The target is a cysteine-rich CWC family protein from Bacteroides, and the binder is an antibody Fv with a heavy chain (HC) and a light chain (LC). The site poses a problem of mixed chemistry. A helix crowded with arginine and lysine also carries glutamates, and beside it lie strands bearing aromatic rings and aspartates. A binder must place acids against the basic groups, keep them away from the acidic ones, and still cover the greasy surface between. Nothing here was tested at the bench: the structures and the effects on binding are all a model's predictions.

Target sequence: MLLRKEFFNVKCDCCGCIADECMWHKTEEGARCEVRKRGWLIRIDKAYCPECWDFDGNDNLIIKKENDNER

Starting design, both chains: VH: QVQLQESGPGLVEPSGTLSLTCAVSGGSLDELDLLTWVRQTPGTGLEWIGEIFYDGFANYNPSLKSRVTISVDKSKNQFSLKLSSVIAADTAAYYCARIINGPPKSDYWGQGTLVTVSS VL: DIQMTQSPSSLSASVGDRVSITCRASQNVYNAVNWYQQKPGKAPKLLINAASNLQSGVPSRVSGSGSGTDFTLTISSLQSEDFATYYCQQDYNGQVTFGQGTKVEIK

Backbone model:
Amino acid sequence: MLLRKEFFNVKCDCCGCIADECMWHKTEEGARCEVRKRGWLIRIDKAYCPECWDFDGNDNLIIKKENDNER
Amino acid sequence: QVQLQESGPGLVEPSGTLSLTCAVSGGSLDELDLLTWVRQTPGTGLEWIGEIFYDGFANYNPSLKSRVTISVDKSKNQFSLKLSSVIAADTAAYYCARIINGPPKSDYWGQGTLVTVSS
Amino acid sequence: DIQMTQSPSSLSASVGDRVSITCRASQNVYNAVNWYQQKPGKAPKLLINAASNLQSGVPSRVSGSGSGTDFTLTISSLQSEDFATYYCQQDYNGQVTFGQGTKVEIK
């Protein structure tokens, strides 16, 4: 008997890295919650790994390379 | 530099409501994204109460969930904790914190505030 | 509910000793484990996140290892500033649980 089940992970919209290839989540919300606890920035339909975002000295959000076309 | 400061009444009567705020200075709430409430007693050590994200999504300790509400007030740059129907076992030092789970961010903790439940 | 069982509850050691503190999770928490140091009258300080990632400003004699259910904090050569209480903490899947703590005392 074949079984089908959905699992969720998060990919960085800047560099394309996957948060943890071995840790998949049962829900989208669980996946987003987990990566936020690991320093990921989550906005509506975008996710950025800790290496790809920061705030400058004036609290402006910096995305080091916003690209859905580059690596 | 980001600083966190707890404030609220240090004494609460049994069956009343414990109410604390965590004021954030030196940074924006969306930069922090996550704020956590933790309490501590000598007998039970550190106990997670719950957490809230900038968008208002909250997670709670199942043992406290029926009595606890955490909220965010973006206009005041503040988070809050309410714990209803308090008992003597709720006497503790209460901390707000932002705990980084990935590099290169540092954790931020308030100094803690003691809340005593007594008649 | 995920329980974190930390051992030992206390230990006595001398400067220069190698010490290890263990935590066991009641279920798989992958690498979602942090380690904290707390000195009397102070807030906890994060030392290790994601089981093994050393935080900035934490000396290299401190290290973390493990995954799944078994996790270890090691201090390779104890210094006077390392006498404190240490806590493990899991944060997998929207739930946070602390271990009960390990008090490291001077012998």
């Amino acid at each position: 008997m074949l079984l089908r089940k959905e699992f969720f992970n998060v990919k960085c919209d800047c560099c394309g890295c996957i948060a943890d290839e071995c840790m998949w989540h049962k829900t989208e919300e669980g996946a987003r919650c987990e990566v936020r606890k690991r320093g990921w920035l989550i906005r509506i339909d975008k996710a950025y790994c800790p290496e790809c975002w920061d705030f400058d000295g004036n609290d402006n959000l910096i995305i080091k390379k916003e690209n859905d076309n580059e690596r | 530099q980001v600083q966190l400061q707890e404030s609220g009444p240090g004494l609460v009567e049994p069956s009343g409501t414990l109410s604390l705020t965590c004021a954030v200075s030196g940074g924006s709430l969306d930069e922090l994204d996550l704020l956590t409430w933790v309490r501590q007693t000598p007998g039970t050590g550190l106990e997670w109460i719950g957490e809230i994200f900038y968008d208002g999504f909250a997670n709670y300790n199942p043992s406290l969930k029926s009595r606890v509400t955490i909220s965010v007030d973006k206009s005041k740059n503040q988070f809050s904790l309410k714990l209803s129907s308090v008992i003597a076992a709720d006497t503790a030092a209460y901390y707000c914190a932002r705990i980084i789970n990935g590099p290169p961010k540092s954790d931020y903790w308030g100094q803690g505030t003691l809340v005593t439940v007594s008649s | 509910d995920i329980q974190m069982t930390q051992s030992p509850s206390s230990l006595s050691a001398s400067v220069g000793d190698r010490v290890s503190i263990t935590c066991r999770a009641s279920q798989n928490v992958y690498n979602a484990v942090n380690w904290y140091q707390q000195k009397p009258g102070k807030a906890p300080k994060l030392l290790i996140n994601a089981a093994s990632n050393l935080q900035s400003g934490v000396p290299s004699r401190v290290s973390g290892s493990g995954s799944g259910t078994d996790f270890t904090l090691t201090i390779s050569s104890l210094q006077s500033e390392d006498f404190a209480t240490y806590y493990c903490q899991q944060d997998y899947n929207g739930q946070v649980t602390f271990g009960q703590g390990t008090k490291v005392e001077i012998k």

Residues are numbered sequentially along each chain as shown. In the starting model, HC Glu51 and HC Asp55 formed salt bridges with the target's Lys37 and Arg36. HC Asp33 also paired with Arg36, and HC Asp30 with Arg43. HC Phe53 and HC Phe57 lay against the helix around Cys33, while the light chain covered its start, near Cys22 and Met23.

## LC Tyr30Phe

The first variant carried the edit LC Tyr30Phe, in the first light-chain loop. Predicted call: no real change in binding, so the working design stayed as it was. Tyr30 had rested against the target's Cys22 and Met23. The edit removed only a hydroxyl and kept the ring, which may be why little changed, though the model did not place Phe30 with confidence.

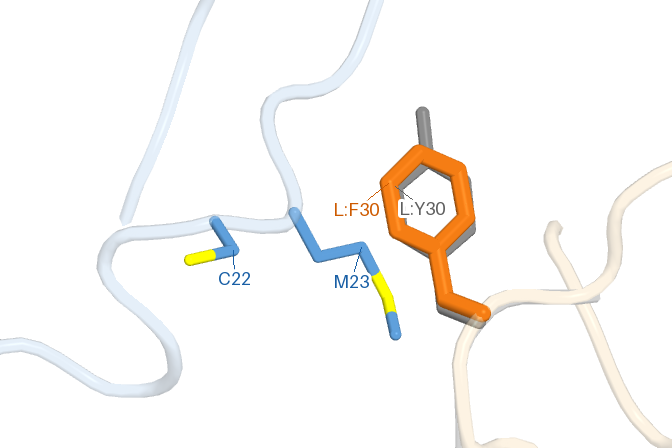
LC Tyr30Phe beside the target's Cys22 and Met23, with the old side chain in gray, the new one in orange and target residues in blue. Throughout, dashed lines are the polar contacts of just the one model drawn; the discussion ignores those that don't recur across predictions.

## HC Asn101Asp

Put simply, the edit HC Asn101Asp, in the third heavy-chain loop, was predicted to leave the binder holding the target about as before. The working design was kept. Asn101 had only grazed the target's Lys37, Arg38 and Gly39. An acid might be expected to suit two basic neighbors, but the new side chain had no reliable placement, and the contacts do not show why the charge brought no gain.

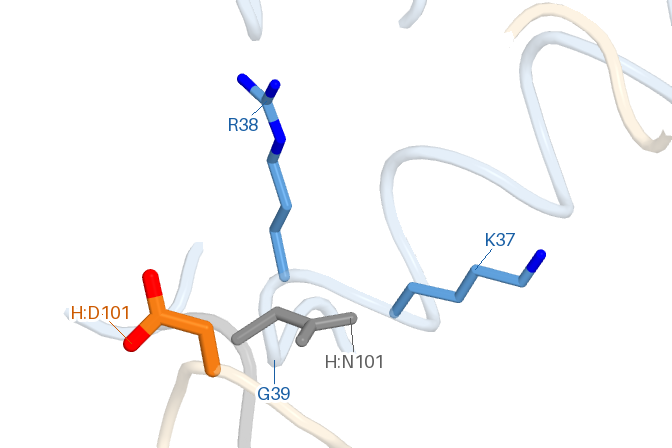
HC Asn101Asp near the target's Lys37, Arg38 and Gly39.

## HC Glu51His with LC Gly94Phe

This variant joined two edits, HC Glu51His in the second heavy-chain loop and LC Gly94Phe in the third light-chain loop. Predicted binding verdict: worsened, and the pair was not carried forward. Glu51 had formed a salt bridge with the target's Lys37, while LC Gly94 had made slight contact with Cys33, Glu34 and Lys37. Histidine cannot supply glutamate's negative charge, a likely part of the loss. Phenylalanine's share could not be separated, and neither new residue was confidently placed.

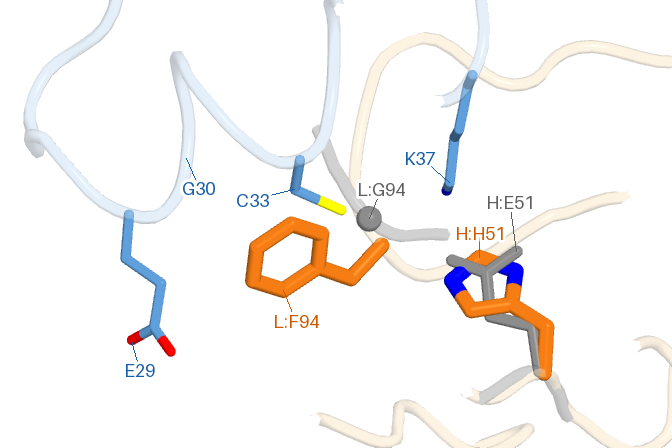
HC Glu51His and LC Gly94Phe, laid onto the earlier design's pose, near the target's Glu29, Gly30, Cys33 and Lys37.

## HC Glu51Leu

Next came HC Glu51Leu, alone. Predicted call: weaker binding, and the working design again stood. With a single edit, the reading was cleaner. Leucine is of moderate size but uncharged, so it could not keep the salt bridge to the target's Lys37. That lost charge pairing probably explains the result, although Leu51 itself was not modelled with confidence.

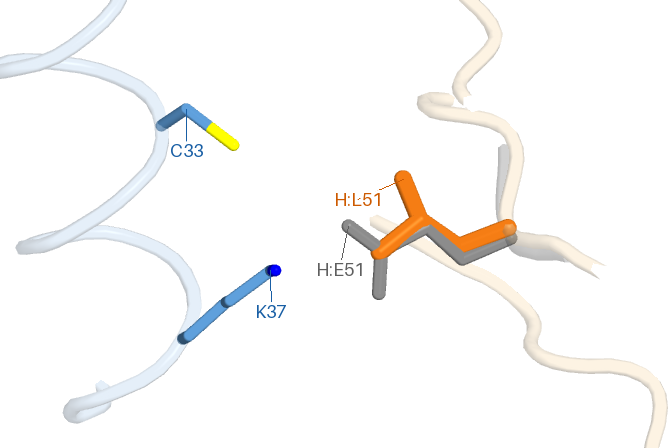
HC Glu51Leu, laid onto the earlier design's pose, near the target's Cys33 and Lys37.

## HC Asn101Leu with LC Tyr92Phe

Put simply, the edits HC Asn101Leu and LC Tyr92Phe together were predicted to make the binder hold the target more tightly. The pair became the new working design. HC Leu101 now lay against the target's Arg38 and shared a backbone-to-backbone hydrogen bond with Lys37, where Asn101 had only grazed the surface. LC Phe92 kept its contact with Met23 but lost the one with His25, and LC Asp91 no longer sat close to the like-charged Glu34. The firmer contact at position 101 may have helped, but the two edits were not tested apart.

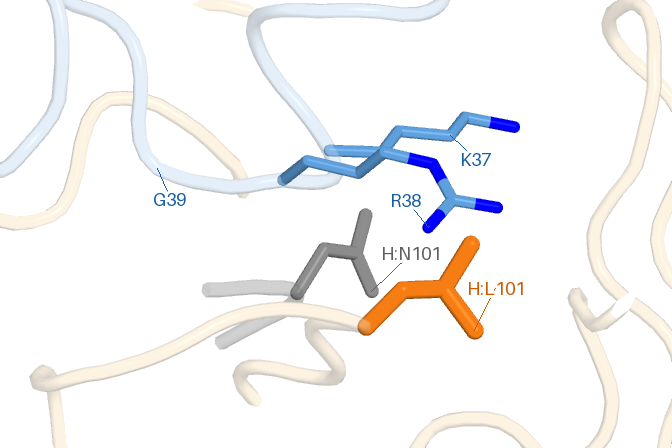
HC Asn101Leu near the target's Lys37, Arg38 and Gly39.

## HC Gly27Ala with HC Asp33Arg

Two edits in the first heavy-chain loop were combined here, HC Gly27Ala and HC Asp33Arg. Predicted binding verdict: much worse, so both were dropped. Gly27 had made only slight contact with the target's Asp59, whereas Asp33 had formed a salt bridge with Arg36. Arginine at 33 would set positive charge against positive charge, a plausible main cause, but the small change at 27 was never separated from it. Neither new side chain had a dependable position.

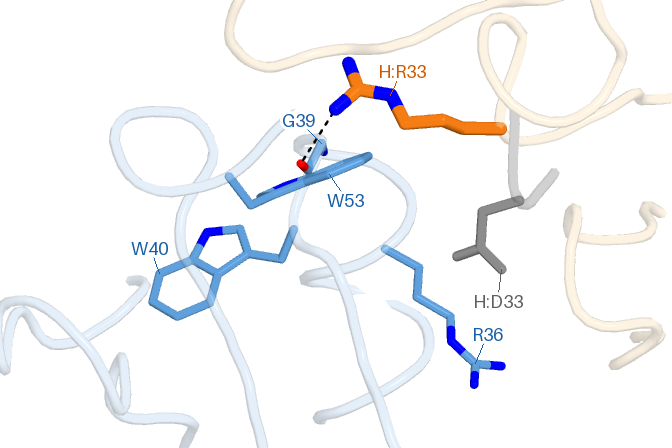
HC Asp33Arg near the target's Arg36, Gly39, Trp40 and Trp53.

## HC Ser106Arg

The edit HC Ser106Arg sat late in the third heavy-chain loop. Predicted call: tighter binding, and the variant became the working design. Neither Ser106 nor Arg106 held a steady contact with the target, so the gain cannot be read from the edited residue. Instead, the whole modelled pose shifted. HC Glu31 took over the salt bridge to the target's Arg43 from HC Asp30, and HC Leu32 settled against Trp53 and Phe55. HC Asp33 lost its salt bridge with Arg36. Why this exchange should be favorable remains unclear.

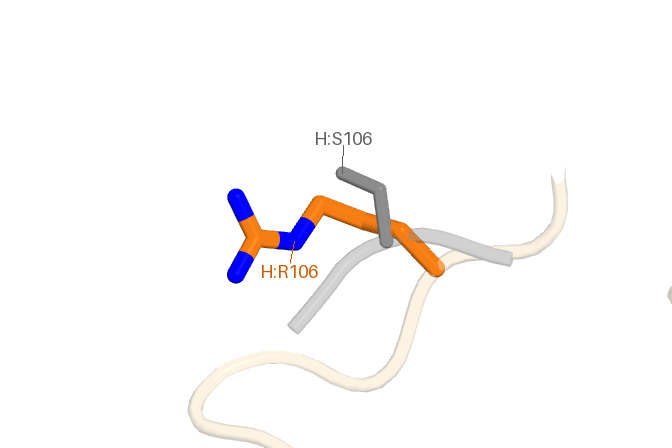
HC Ser106Arg, with the old binder laid onto the new pose and no target residue close enough to be drawn.

## HC Phe53Ile with HC Asp55Leu

Put simply, the edits HC Phe53Ile and HC Asp55Leu, both in the second heavy-chain loop, were predicted to make the binder hold on far less tightly. The working design was unchanged. Phe53 had covered the target's Cys33, Arg36 and Lys37, and Asp55 had formed a salt bridge with Arg36. The pair gave up an aromatic ring and a negative charge at once, and either loss could have contributed. The replacements were not confidently placed.

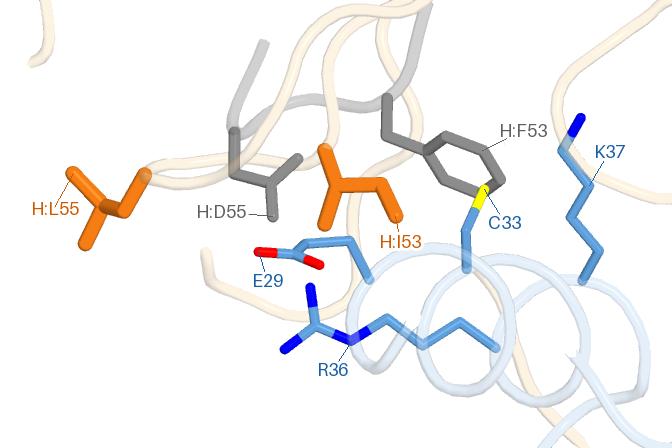
HC Phe53Ile and HC Asp55Leu near the target's Glu29, Cys33, Arg36 and Lys37.

## LC Asn93Gly

LC Asn93Gly was a single edit in the third light-chain loop. Predicted binding verdict: worsened, so it was set aside. Asn93 had made a hydrogen bond to the target's His25 and a backbone hydrogen bond to Glu34. Gly93 kept the backbone bond and added another to Lys37, but without a side chain it could not keep the His25 contact, which is a probable reason for the loss. HC Pro103 also came away from Asp54 and Phe55.

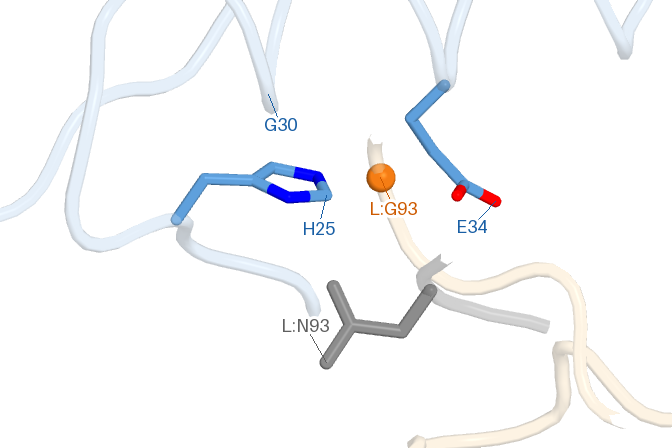
LC Asn93Gly near the target's His25, Gly30 and Glu34.

## HC Lys105Glu with LC Asp91Glu

The next variant paired HC Lys105Glu with LC Asp91Glu. Predicted call: far weaker binding, and neither edit was kept. The side chain of HC Lys105 had hydrogen-bonded to the target's Lys37 backbone. LC Asp91 had met Arg38 twice, through a salt bridge and through its own backbone. Glutamate at 91 keeps the charge but is longer, while the edit at 105 reverses a charge. Either could have disturbed the fit; the pair does not say which, and both new residues lacked a reliable pose.

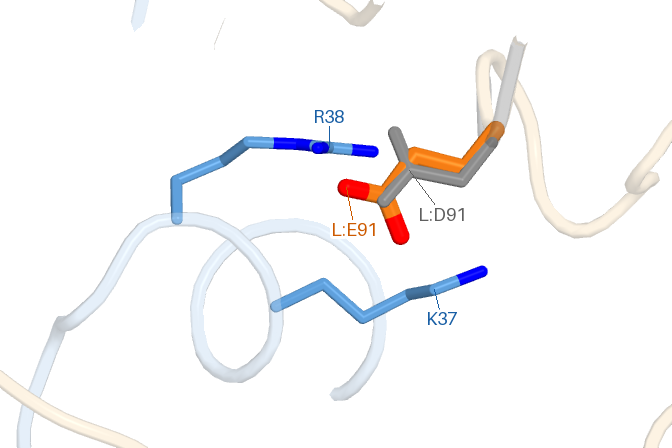
LC Asp91Glu, laid onto the earlier design's pose, near the target's Lys37 and Arg38.

## HC Gly102Pro with LC Asp91Ser

Put simply, the edits HC Gly102Pro and LC Asp91Ser together were predicted to make the binder hold the target far less tightly. The working design stayed in place. HC Gly102 had lightly touched the target's Trp53 and Phe55, and LC Asp91 still held Arg38. Serine has no charge with which to keep that salt bridge, a likely contribution, but proline's rigidity may also have mattered. Neither replacement was placed with confidence.

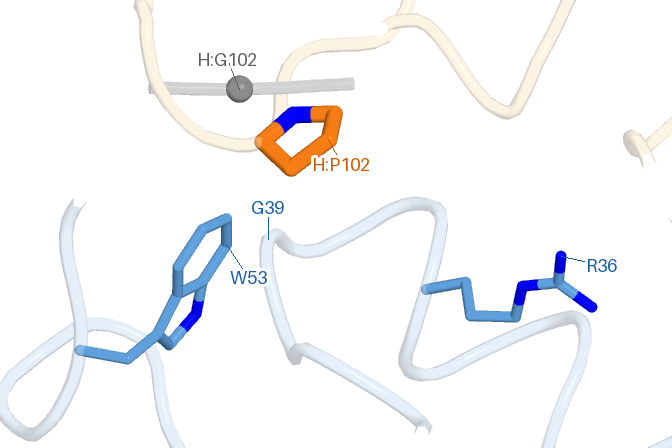
HC Gly102Pro near the target's Arg36, Gly39 and Trp53.

## HC Leu32Asn

HC Leu32Asn changed one residue in the first heavy-chain loop. Predicted binding verdict: steady, so the edit was not carried forward. Leu32 had lain against the target's Trp53 and Phe55, and Asn32 kept only Phe55. Elsewhere, HC Ile100 reached Phe55, HC Arg106 formed a salt bridge with Asp59, and HC Pro103 exchanged Asp54 and Phe55 for Pro50. These gains may have offset the smaller greasy contact.

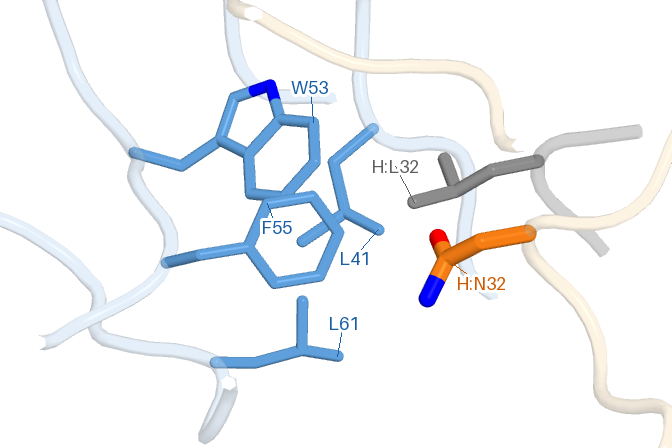
HC Leu32Asn near the target's Leu41, Trp53, Phe55 and Leu61.

## HC Leu32Ile with LC Phe92Gly

Here the edits were HC Leu32Ile and LC Phe92Gly. Predicted call: no real change, and the working design was retained. Ile32 kept the contacts with the target's Trp53 and Phe55, as its similar size and greasiness would allow. LC Gly92 retained only slight contact near Met23, and LC Asn93 lost its hydrogen bond to His25, while HC Glu31 gained contact with Leu61. Because the edits came together, opposing effects could be hidden.

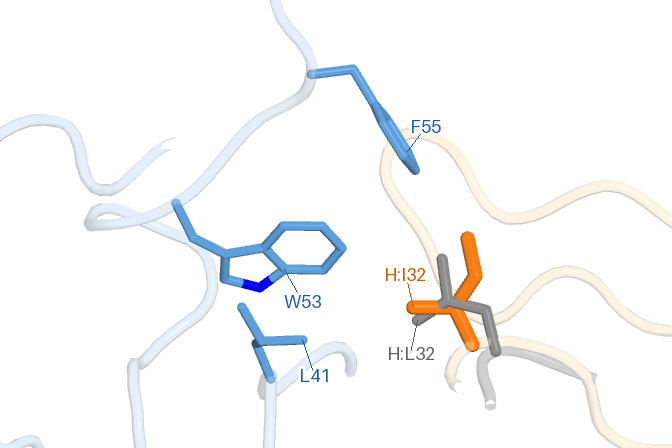
HC Leu32Ile near the target's Leu41, Trp53 and Phe55.

## HC Leu32Asn with HC Pro104Arg

Put simply, HC Leu32Asn together with HC Pro104Arg was predicted to make the binder hold the target more tightly, and the pair became the working design. Asn32 alone had made no clear difference in this same background, which points to Arg104, alone or in concert with Asn32. Pro104 had held no steady target contact; Arg104 formed a salt bridge with the target's Asp54, a natural match of opposite charges. The contacts of HC Ile100 with Phe55, HC Pro103 with Pro50 and HC Arg106 with Asp59 appeared again. HC Glu31 lost its salt bridge to Arg43.

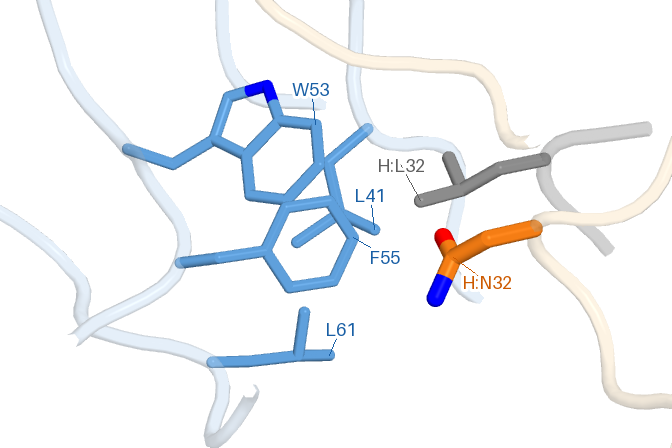
HC Leu32Asn near the target's Leu41, Trp53, Phe55 and Leu61.

## HC Gly102Leu

HC Gly102Leu was tested alone. Predicted binding verdict: worsened, and the edit was dropped. Gly102 had only brushed the target's Gly39 and Trp53, while Leu102 rested firmly on Gly39, Leu41 and Trp53. Yet HC Asn32 and HC Ile100 both lost Phe55, and HC Pro103 exchanged Pro50 for Phe55. The bulkier side chain probably gained its own contacts at its neighbors' expense.

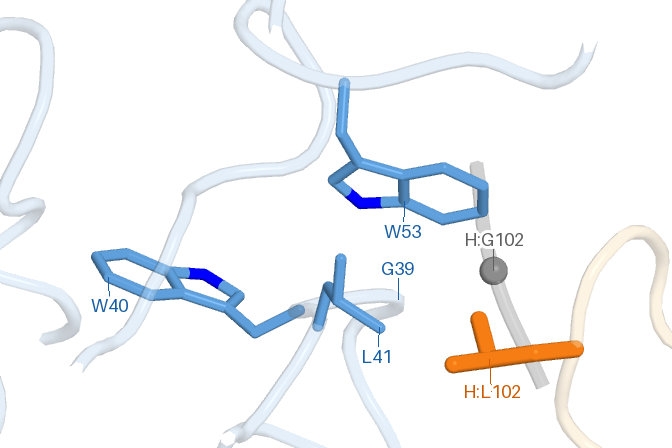
HC Gly102Leu near the target's Gly39, Trp40, Leu41 and Trp53.

## HC Leu101Tyr with HC Gly102Asp

This variant joined HC Leu101Tyr and HC Gly102Asp, neighbors in the third heavy-chain loop. Predicted call: far weaker binding, so the working design was kept. Leu101 had rested on the target's Arg36; Tyr101 moved to Lys37 and Arg38, and Asp102 lay against Gly39. The pose shifted, and HC Asn32 and HC Ile100 again lost Phe55, while HC Pro103 lost Pro50. HC Arg104 gained contacts with Pro50 and LC Asn31 one with Asp20. Two larger side chains side by side may have displaced the loop, but their effects cannot be divided.

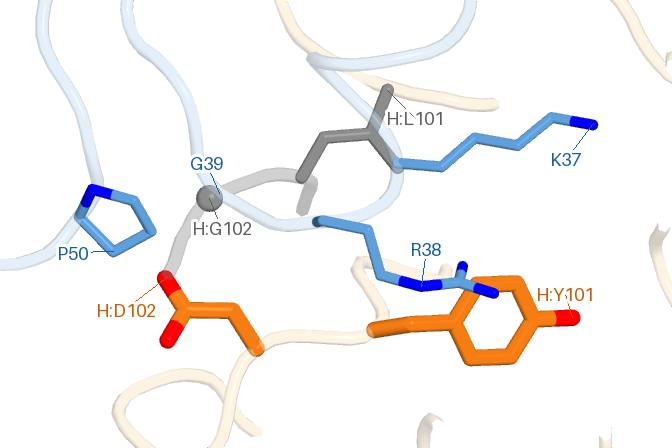
HC Leu101Tyr and HC Gly102Asp, with the old binder laid onto the new pose, near the target's Lys37, Arg38, Gly39 and Pro50.

## The final design

The best design overall was the variant with HC Leu32Asn and HC Pro104Arg, built on the earlier HC Asn101Leu, LC Tyr92Phe and HC Ser106Arg. It was predicted to bind far better than the start, with moderate confidence in its modelled interface.

Final design, both chains: VH: QVQLQESGPGLVEPSGTLSLTCAVSGGSLDENDLLTWVRQTPGTGLEWIGEIFYDGFANYNPSLKSRVTISVDKSKNQFSLKLSSVIAADTAAYYCARIILGPRKRDYWGQGTLVTVSS VL: DIQMTQSPSSLSASVGDRVSITCRASQNVYNAVNWYQQKPGKAPKLLINAASNLQSGVPSRVSGSGSGTDFTLTISSLQSEDFATYYCQQDFNGQVTFGQGTKVEIK

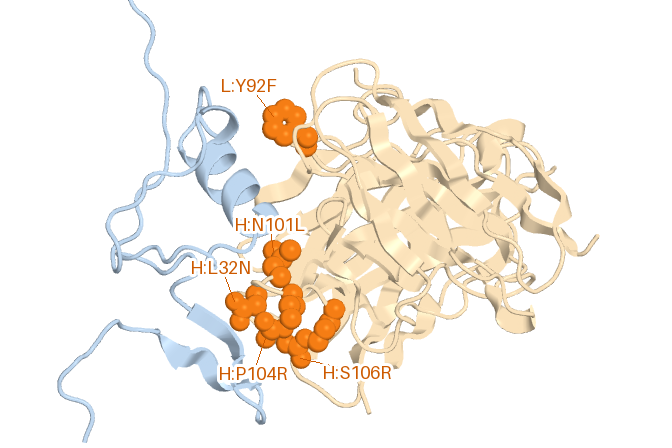
The whole final complex, with the target in pale blue, the binder in pale orange and the side chains that differ from the start as orange spheres.

## What this target wants from a binder

The predictions favored acids facing the basic helix. HC Glu51, opposite the target's Lys37, had the clearest support, since leucine alone weakened predicted binding and histidine did so in a pair. LC Asp91, opposite Arg38, did badly as either glutamate or serine, though always beside another edit. HC Asp55 and HC Phe53 appeared to want their charge and their aromatic ring, but they were changed only together. Arginine at HC 33 is best avoided, with the same doubt.

Toward the target's acidic strands, the favored charge was positive. HC Arg104 met Asp54 and HC Arg106 met Asp59, although the benefit at 106 first appeared without that contact. HC 101 accepted leucine in a favorable pair, while aspartate there added nothing. HC Gly102 is best left small: leucine alone was unfavorable, and proline and aspartate fared badly in pairs. LC Asn93 favored its polar side chain over glycine. HC 32 and LC Tyr30 tolerated the conservative changes tried, and HC 32 also accepted asparagine, so they seem less promising places to seek large gains.